# Changing a peroxiredoxin minibinder, mutant by mutant

The target is a bacterial peroxiredoxin, or possibly one domain of it: MAEKQRLGIFVPRDENLDHLIGVAKAAKKAGKVLTIFFTHDGVLLTQQAKYPELAQIIDREDGDEISLCNVRWEEHGLKGQPVPAAMGDKDLATQSRHCAMLGTCDRYLVI

The starting binder has 71 residues: SKEQLFERLFAQVVAAAEKELGRRLSKKQLRKYRRISRKYHNAMSGIPGFSQKDVDEQVKGMKDYIVEQEQ

Predicted complex (target, then binder):
């Protein structure tokens, strides 16, 4: 009956995938629901070798959300590449997803 | 000033959203969306390399969000 807390994570940089994975693991262990949005250089995190570790943490049946800015995806030359693991076609999205995260999350982090 | 820039951008967002919706937003709705838009602007303006492209994405993103919520 109690609604789970939602942690929103904004990821504009490609530098700290290990930290992002650690925060995501801890959040899920604590029973939180995740929303993760990548933009700018952060979209490049989806291309790093360890990204599948993050993708495996995401539980869409629990309400977790993960998406990225399609404008920056294309700016980085990734148009036509496979959609990242844990994402569908609609998760190559826009800044409206970031706004939605800010409107719904209980806590908000920038990594 | 930064506050003046934000207010100009938010006015643009509201005008675009109201045009697409075909109606005005209430005072309560405007307070809600202003709060969200300010958090969004503060987050984006702190990124190294923040530019006019980010401003354009901000206006469109926030407008689309409002329209989605209010349709």
């Amino acid at each position: 009956m109690a609604e789970k807390q939602r942690l929103g994570i904004f990821v504009p940089r490609d530098e700290n995938l290990d930290h992002l994975i650690g925060v995501a693991k801890a959040a899920k262990k604590a029973g939180k629901v995740l929303t993760i949005f990548f933009t700018h250089d952060g979209v490049l995190l989806t291309q790093q070798a360890k990204y599948p570790e993050l993708a495996q943490i995401i539980d869409r049946e629990d309400g977790d959300e993960i998406s990225l800015c399609n404008v920056r995806w294309e700016e980085h030359g990734l148009k036509g590449q496979p959609v990242p693991a844990a994402m569908g076609d609609k998760d190559l999205a826009t800044q409206s997803r970031h706004c939605a995260m800010l409107g719904t999350c209980d806590r908000y982090l920038v990594i | 000033s930064k506050e003046q820039l934000f207010e100009r951008l938010f006015a643009q967002v509201v005008a675009a959203a109201e045009k697409e919706l075909g109606r005005r937003l209430s005072k309560k709705q405007l307070r809600k969306y202003r709060r969200i838009s300010r958090k969004y602007h503060n987050a984006m303006s702190g990124i190294p390399g923040f530019s006019q492209k980010d401003v354009d994405e901000q206006v469109k993103g926030m407008k689309d969000y409002i329209v989605e919520q209010e349709q």

The site centers on a helical stretch of the target carrying Q95, S96, H98, C99, A100, L102 and G103. Strand residues F10 and Y108 and loop residues P12 and H40 add ring surfaces, while V71, R72 and E75 form a partly charged patch. The binder meets the site with helix 2, helix 3 and the loop between them.

All structures and binding effects described here come from computational predictions of the complex, with no laboratory measurements. Each mutant is made from, and compared with, the best design so far, called the parent sequence.

## D54Q + E57W

With D54Q + E57W in helix 3, predicted affinity decreases sharply. Both original side chains form salt bridges with target R72, and D54 also hydrogen-bonds to target H40. The mutant cannot be placed reliably on the target. Lost charge pairing is a plausible cause, though the bulky tryptophan may contribute.

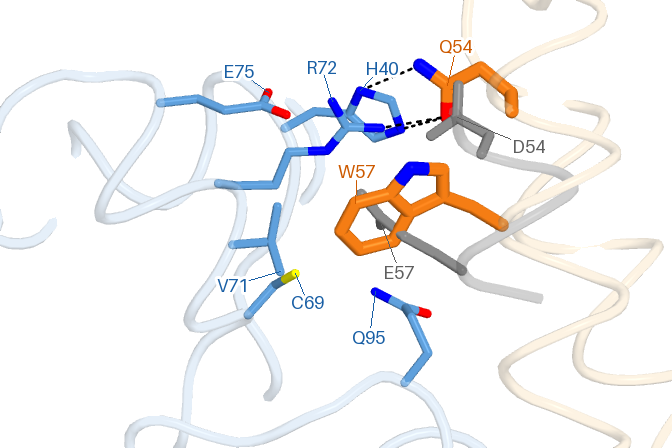
D54Q + E57W near target H40, V71 and R72, with old side chains in gray, new ones in orange and target residues in blue. These views use one predicted model apiece and draw its polar contacts as dashes; some don't hold up in repeat predictions, and the text doesn't count them.

## G61L

G61L, also in helix 3, is expected to hurt binding greatly. The glycine only grazes target Q95, S96 and C99, and the leucine mutant has no dependable binding mode. The helices probably approach too closely here to admit a large side chain.

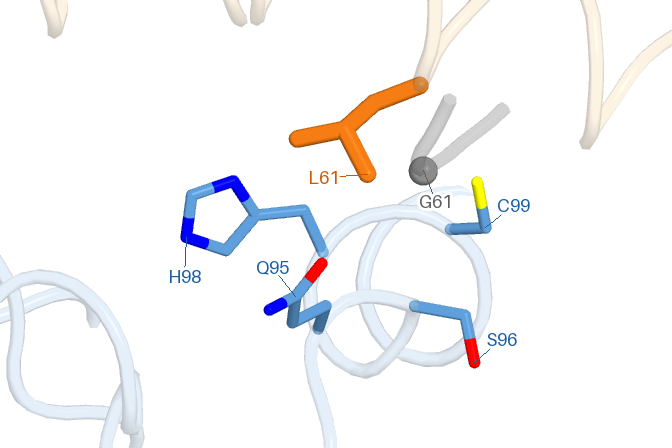
G61L beside target Q95, S96, H98 and C99.

## H41F

H41F in helix 2 makes predicted binding stronger. Neither side chain touches the target consistently. Elsewhere, binder E57 gains contact with target Q95, binder Y40 loses its hydrogen bond to that residue, and binder M44 and K53 stop packing against target F10 and R72, respectively. These shifts do not readily explain the gain, which may come from packing within the binder. H41F joins the parent sequence.

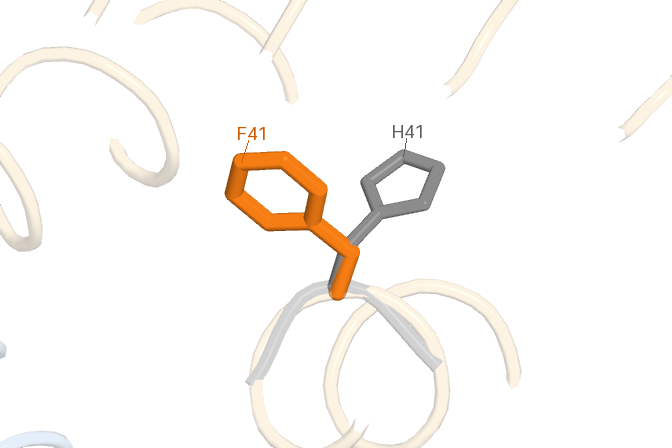
H41F, with no target residue close enough to be drawn.

## K39F

Predicted binding is much weaker with K39F in helix 2. The lysine lies against target L102, whereas the phenylalanine meets target Y108. Binder Y40 replaces I47 against target F10, and binder M44 leaves target Q95. The new ring seems to shift the helix at the expense of existing contacts.

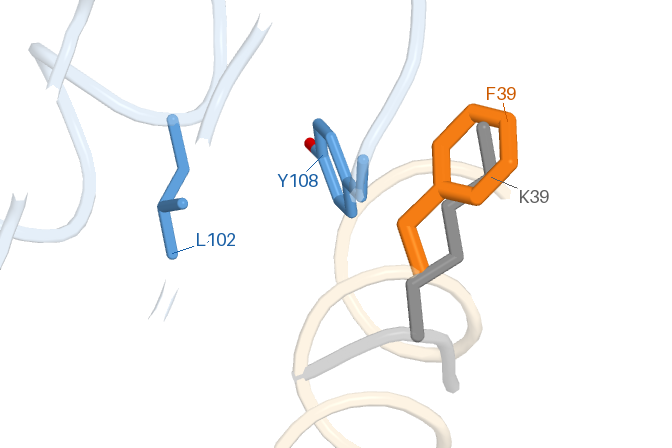
K39F with target L102 and Y108.

## I47F

The loop change I47F greatly decreases predicted affinity. Isoleucine nestles among target F10, P12 and H40, but phenylalanine leaves the binder's position uncertain. Both are hydrophobic, so size and shape likely matter in this spot.

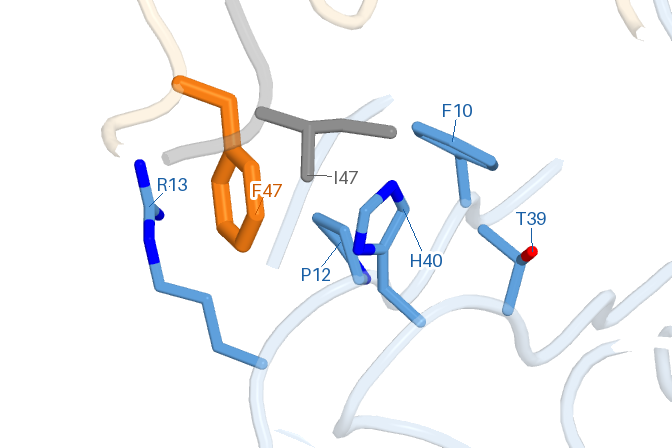
I47F among target F10, P12 and H40.

## Y65I

Y65I in helix 3 is expected to hurt substantially. The tyrosine spans target S96, C99 and A100, and no convincing complex emerges with isoleucine. A shorter, branched side chain may be unable to cover the same surface.

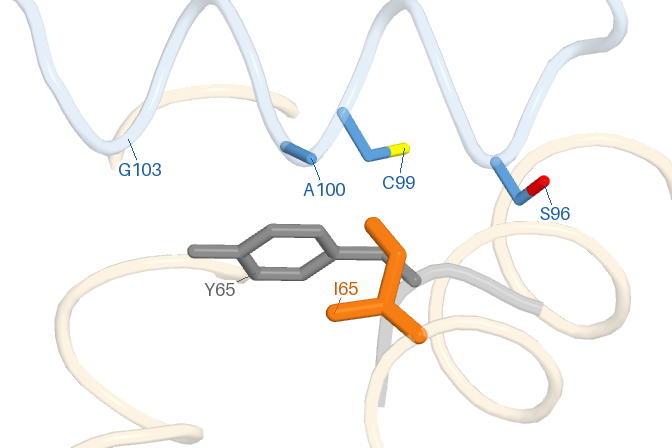
Y65I opposite target S96, C99 and A100.

## D64H + E68Q

Together, D64H + E68Q in helix 3 make predicted binding far weaker. Both acids merely brush target S96. The histidine does the same, the glutamine makes no lasting contact, and binder M44 loses target Q95. Such small differences do not account for so large a drop, although the removal of two negative charges may play a part.

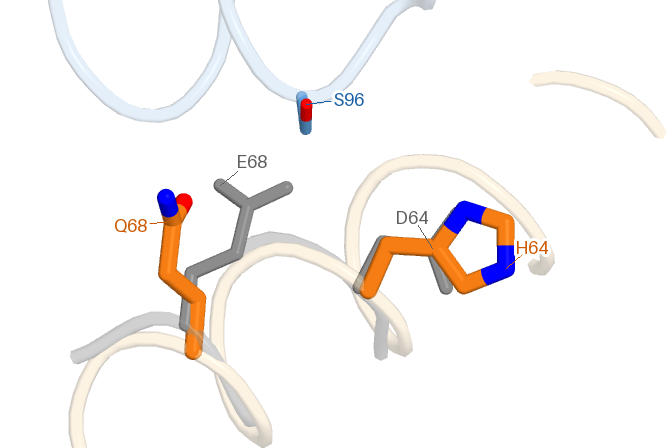
D64H + E68Q near target S96.

## K39V

For K39V, predicted affinity decreases steeply. Like phenylalanine, valine trades target L102 for Y108. Again binder Y40 takes over target F10 from binder I47, and binder M44 loses target Q95. Y40 also leaves target C99. Two hydrophobic residues of different size give a similar rearrangement, suggesting that the long, charged lysine better suits the parent's placement.

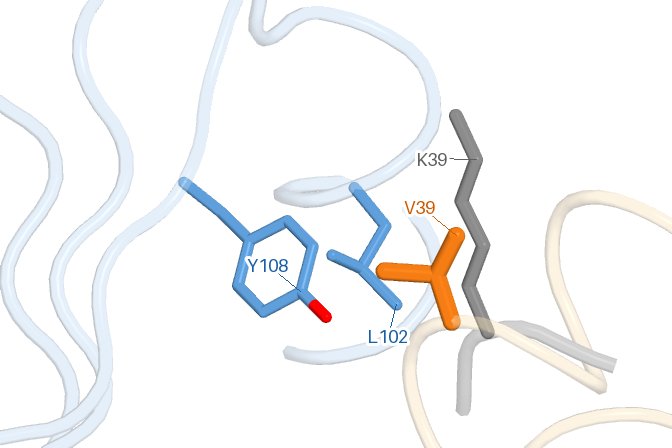
K39V with target L102 and Y108.

## P48T

P48T in the loop is expected to hurt binding. Proline sits at the edge of contact with target R13, and threonine has no persistent partner. Since little contact is lost, proline's rigidity may be what counts, perhaps by shaping the loop around binder I47.

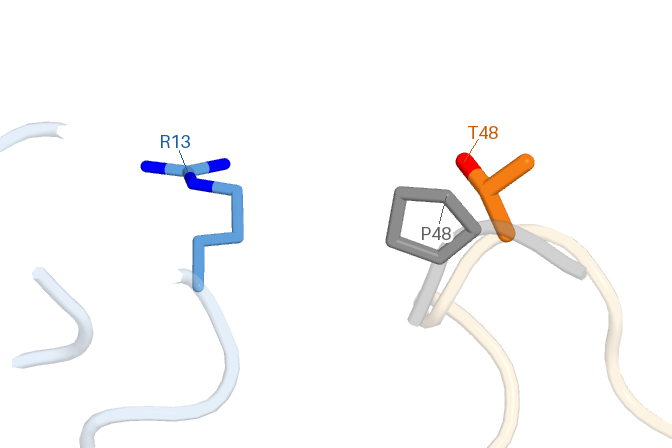
P48T next to target R13.

## M44L + D64N

Combining M44L + D64N gives much weaker predicted binding. In helix 2, methionine reaches target Q95, while leucine rests on target F10. Position 64 still just skims target S96. Binder Y40 also swaps target Q95 for F10, which binder I47 loses, and binder K39 leaves target L102 to hydrogen-bond with the backbone of target C105. The helix appears to sit differently, but neither change can be blamed alone.

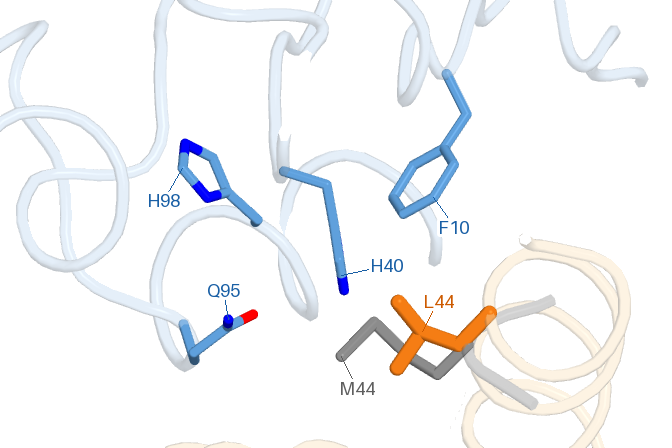
M44L amid target F10, H40, Q95 and H98.

## K39V + M62W

K39V + M62W brings a large decrease in predicted affinity. Valine now touches both target L102 and Y108, and the tryptophan in helix 3 keeps methionine's contact with target C99 while adding L102. Binder Y40 moves from target C99 to F10, and binder I36 and M44 lose target G103 and Q95, respectively. Added local contacts can thus come with losses elsewhere. Because K39V alone is already strongly unfavorable, the effect of M62W is unclear.

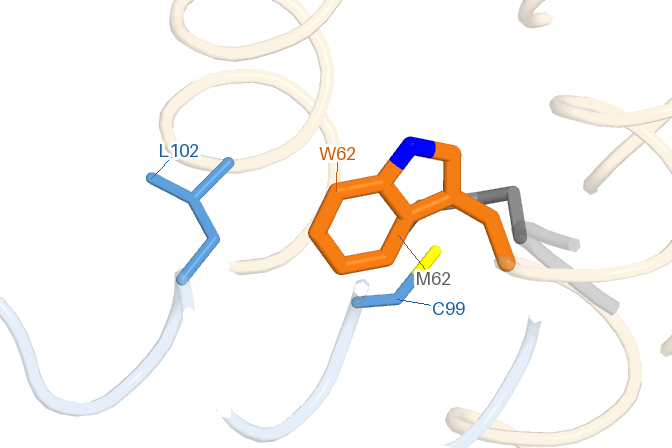
M62W beside target C99 and L102.

## D54E + Y65V

D54E + Y65V is expected to hurt severely. The modelled complex is too uncertain to show what becomes of aspartate's bonds to target H40 and R72, or of tyrosine's packing along the target helix. Glutamate keeps the charge but is longer, while valine resembles the isoleucine tried at position 65. Either could be responsible.

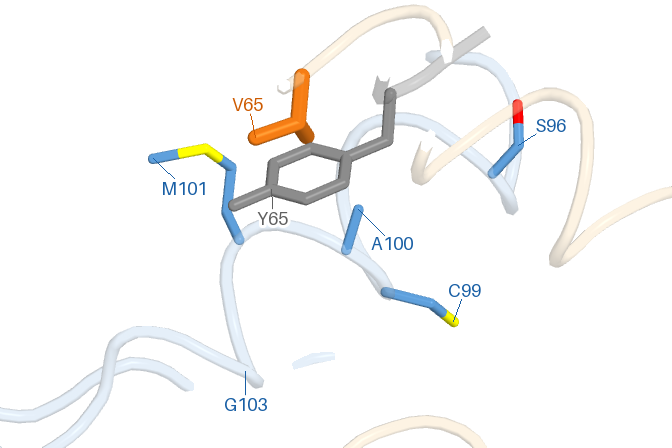
Y65V facing target S96, C99 and A100.

## I36Q + I47S

Predicted binding becomes far weaker with I36Q + I47S. In the parent sequence, I36 in helix 2 covers target G103, and I47 contacts target F10, P12 and H40. The mutant finds no well-defined position. Polar side chains probably suit these largely nonpolar contacts poorly, though the two effects cannot be separated.

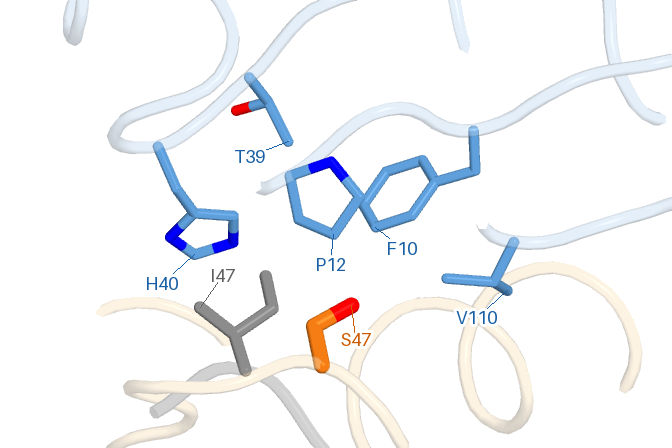
I47S near target F10, P12, H40 and V110.

## Y40S + D54A

With Y40S + D54A, predicted affinity decreases markedly. The tyrosine in helix 2 lies across target Q95, H98, C99 and L102, whereas serine offers only a hydrogen bond to H98. Alanine gives up aspartate's bonds to target H40 and R72. Binder M44 gains target F10 and H98, but binder E57 leaves target Q95 and approaches the like-charged target E75. Lost packing and poorer charge pairing may both contribute.

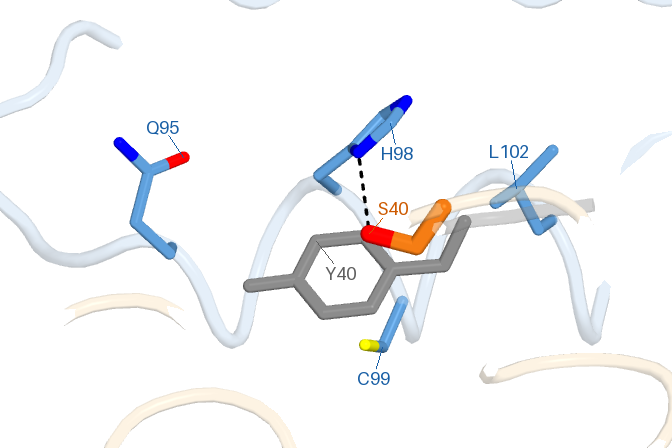
Y40S with target Q95, H98, C99 and L102.

## K53H

K53H in helix 3 leaves predicted affinity about the same. Lysine forms a salt bridge with target E75 but sits near the positive target R72. Histidine hydrogen-bonds to E75 instead, so reduced attraction may be offset by reduced repulsion. The parent sequence keeps K53.

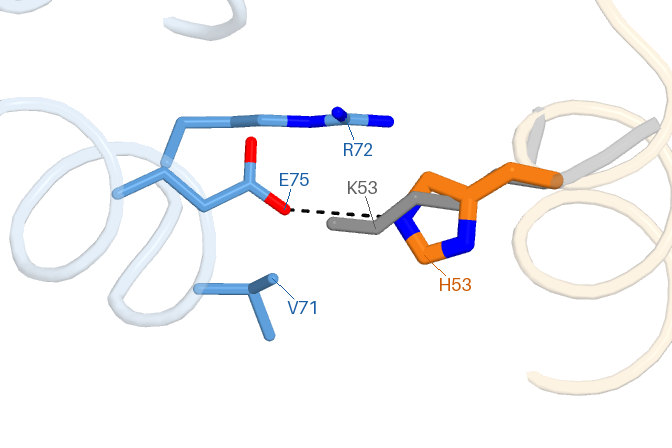
K53H near target V71, R72 and E75.

## Q4R

Predicted binding is essentially unchanged by Q4R. This helix 1 position makes no stable target contact with either side chain, and the change is not carried forward.

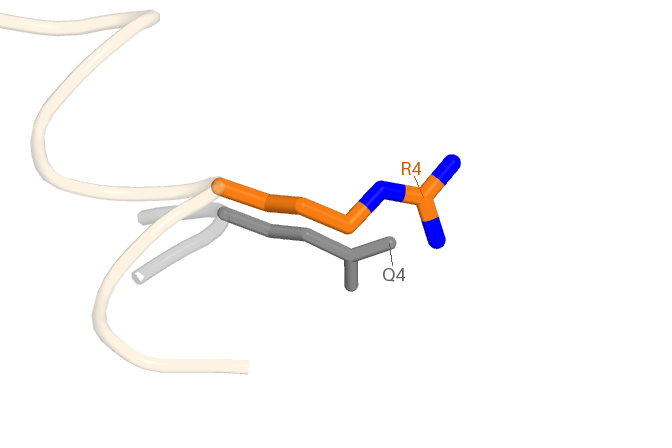
Q4R, with no target residue near enough to show.

## Y40Q + Q52R

Y40Q + Q52R is expected to help. Glutamine keeps tyrosine's packing against target H98 and L102, gives up C99 and forms a hydrogen bond to Q95. Position 52 in helix 3 has no steady partner before or after. Binder K53 regains packing against target R72, binder E57 moves from target Q95 to V71, and binder Y65 loses target S96. Glutamine may be long enough to both pack and hydrogen-bond where serine is not, but an indirect contribution from Q52R cannot be excluded. Both changes join the parent sequence.

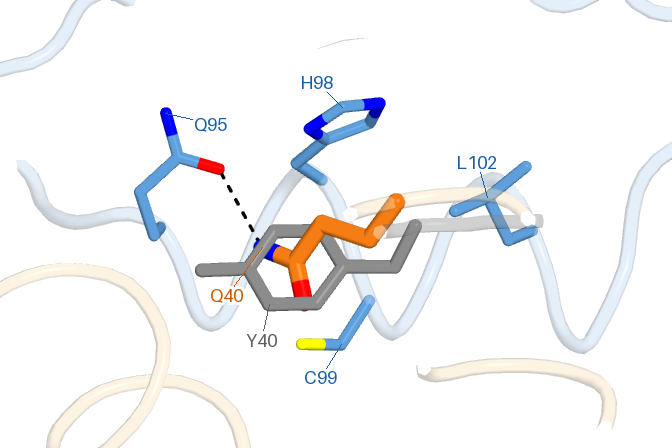
Y40Q with target Q95, H98, C99 and L102.

## The final sequence

The best design carries H41F + Y40Q + Q52R. Its interface is modelled with confidence, and its predicted binding is far stronger than that of the starting binder.

Final sequence: SKEQLFERLFAQVVAAAEKELGRRLSKKQLRKYRRISRKQFNAMSGIPGFSRKDVDEQVKGMKDYIVEQEQ

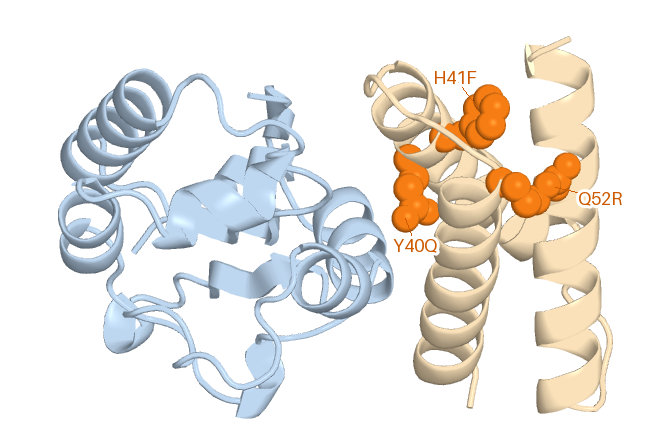
The whole final complex, with the target in pale blue, the binder in pale orange and side chains that differ from the start as orange spheres.

## What this target wants from a binder

Along the target helix from Q95 to G103, the predictions favor a close fit from binder I36, K39, Q40, M44, M62 and Y65. Single changes support lysine over hydrophobic residues at 39, glycine over leucine at nearby 61, and an aromatic ring over a short branched chain at 65. Position 40 appears to suit a polar side chain long enough to pack, although glutamine is tested only alongside R52. Away from direct contact, phenylalanine is favored over histidine at 41.

Against target F10, P12 and H40, the predictions favor a compact hydrophobic isoleucine at binder position 47, followed by proline. Opposite target R72, they favor keeping the acidic binder residues D54 and E57, though that evidence comes from paired changes. Binder position 53 accepts either lysine or histidine as a partner for target E75.

The predictions argue against extra bulk at 47 or 61, removing the acids of helix 3, and hydrophobic changes at 39 that reach target Y108 while contacts elsewhere slip away.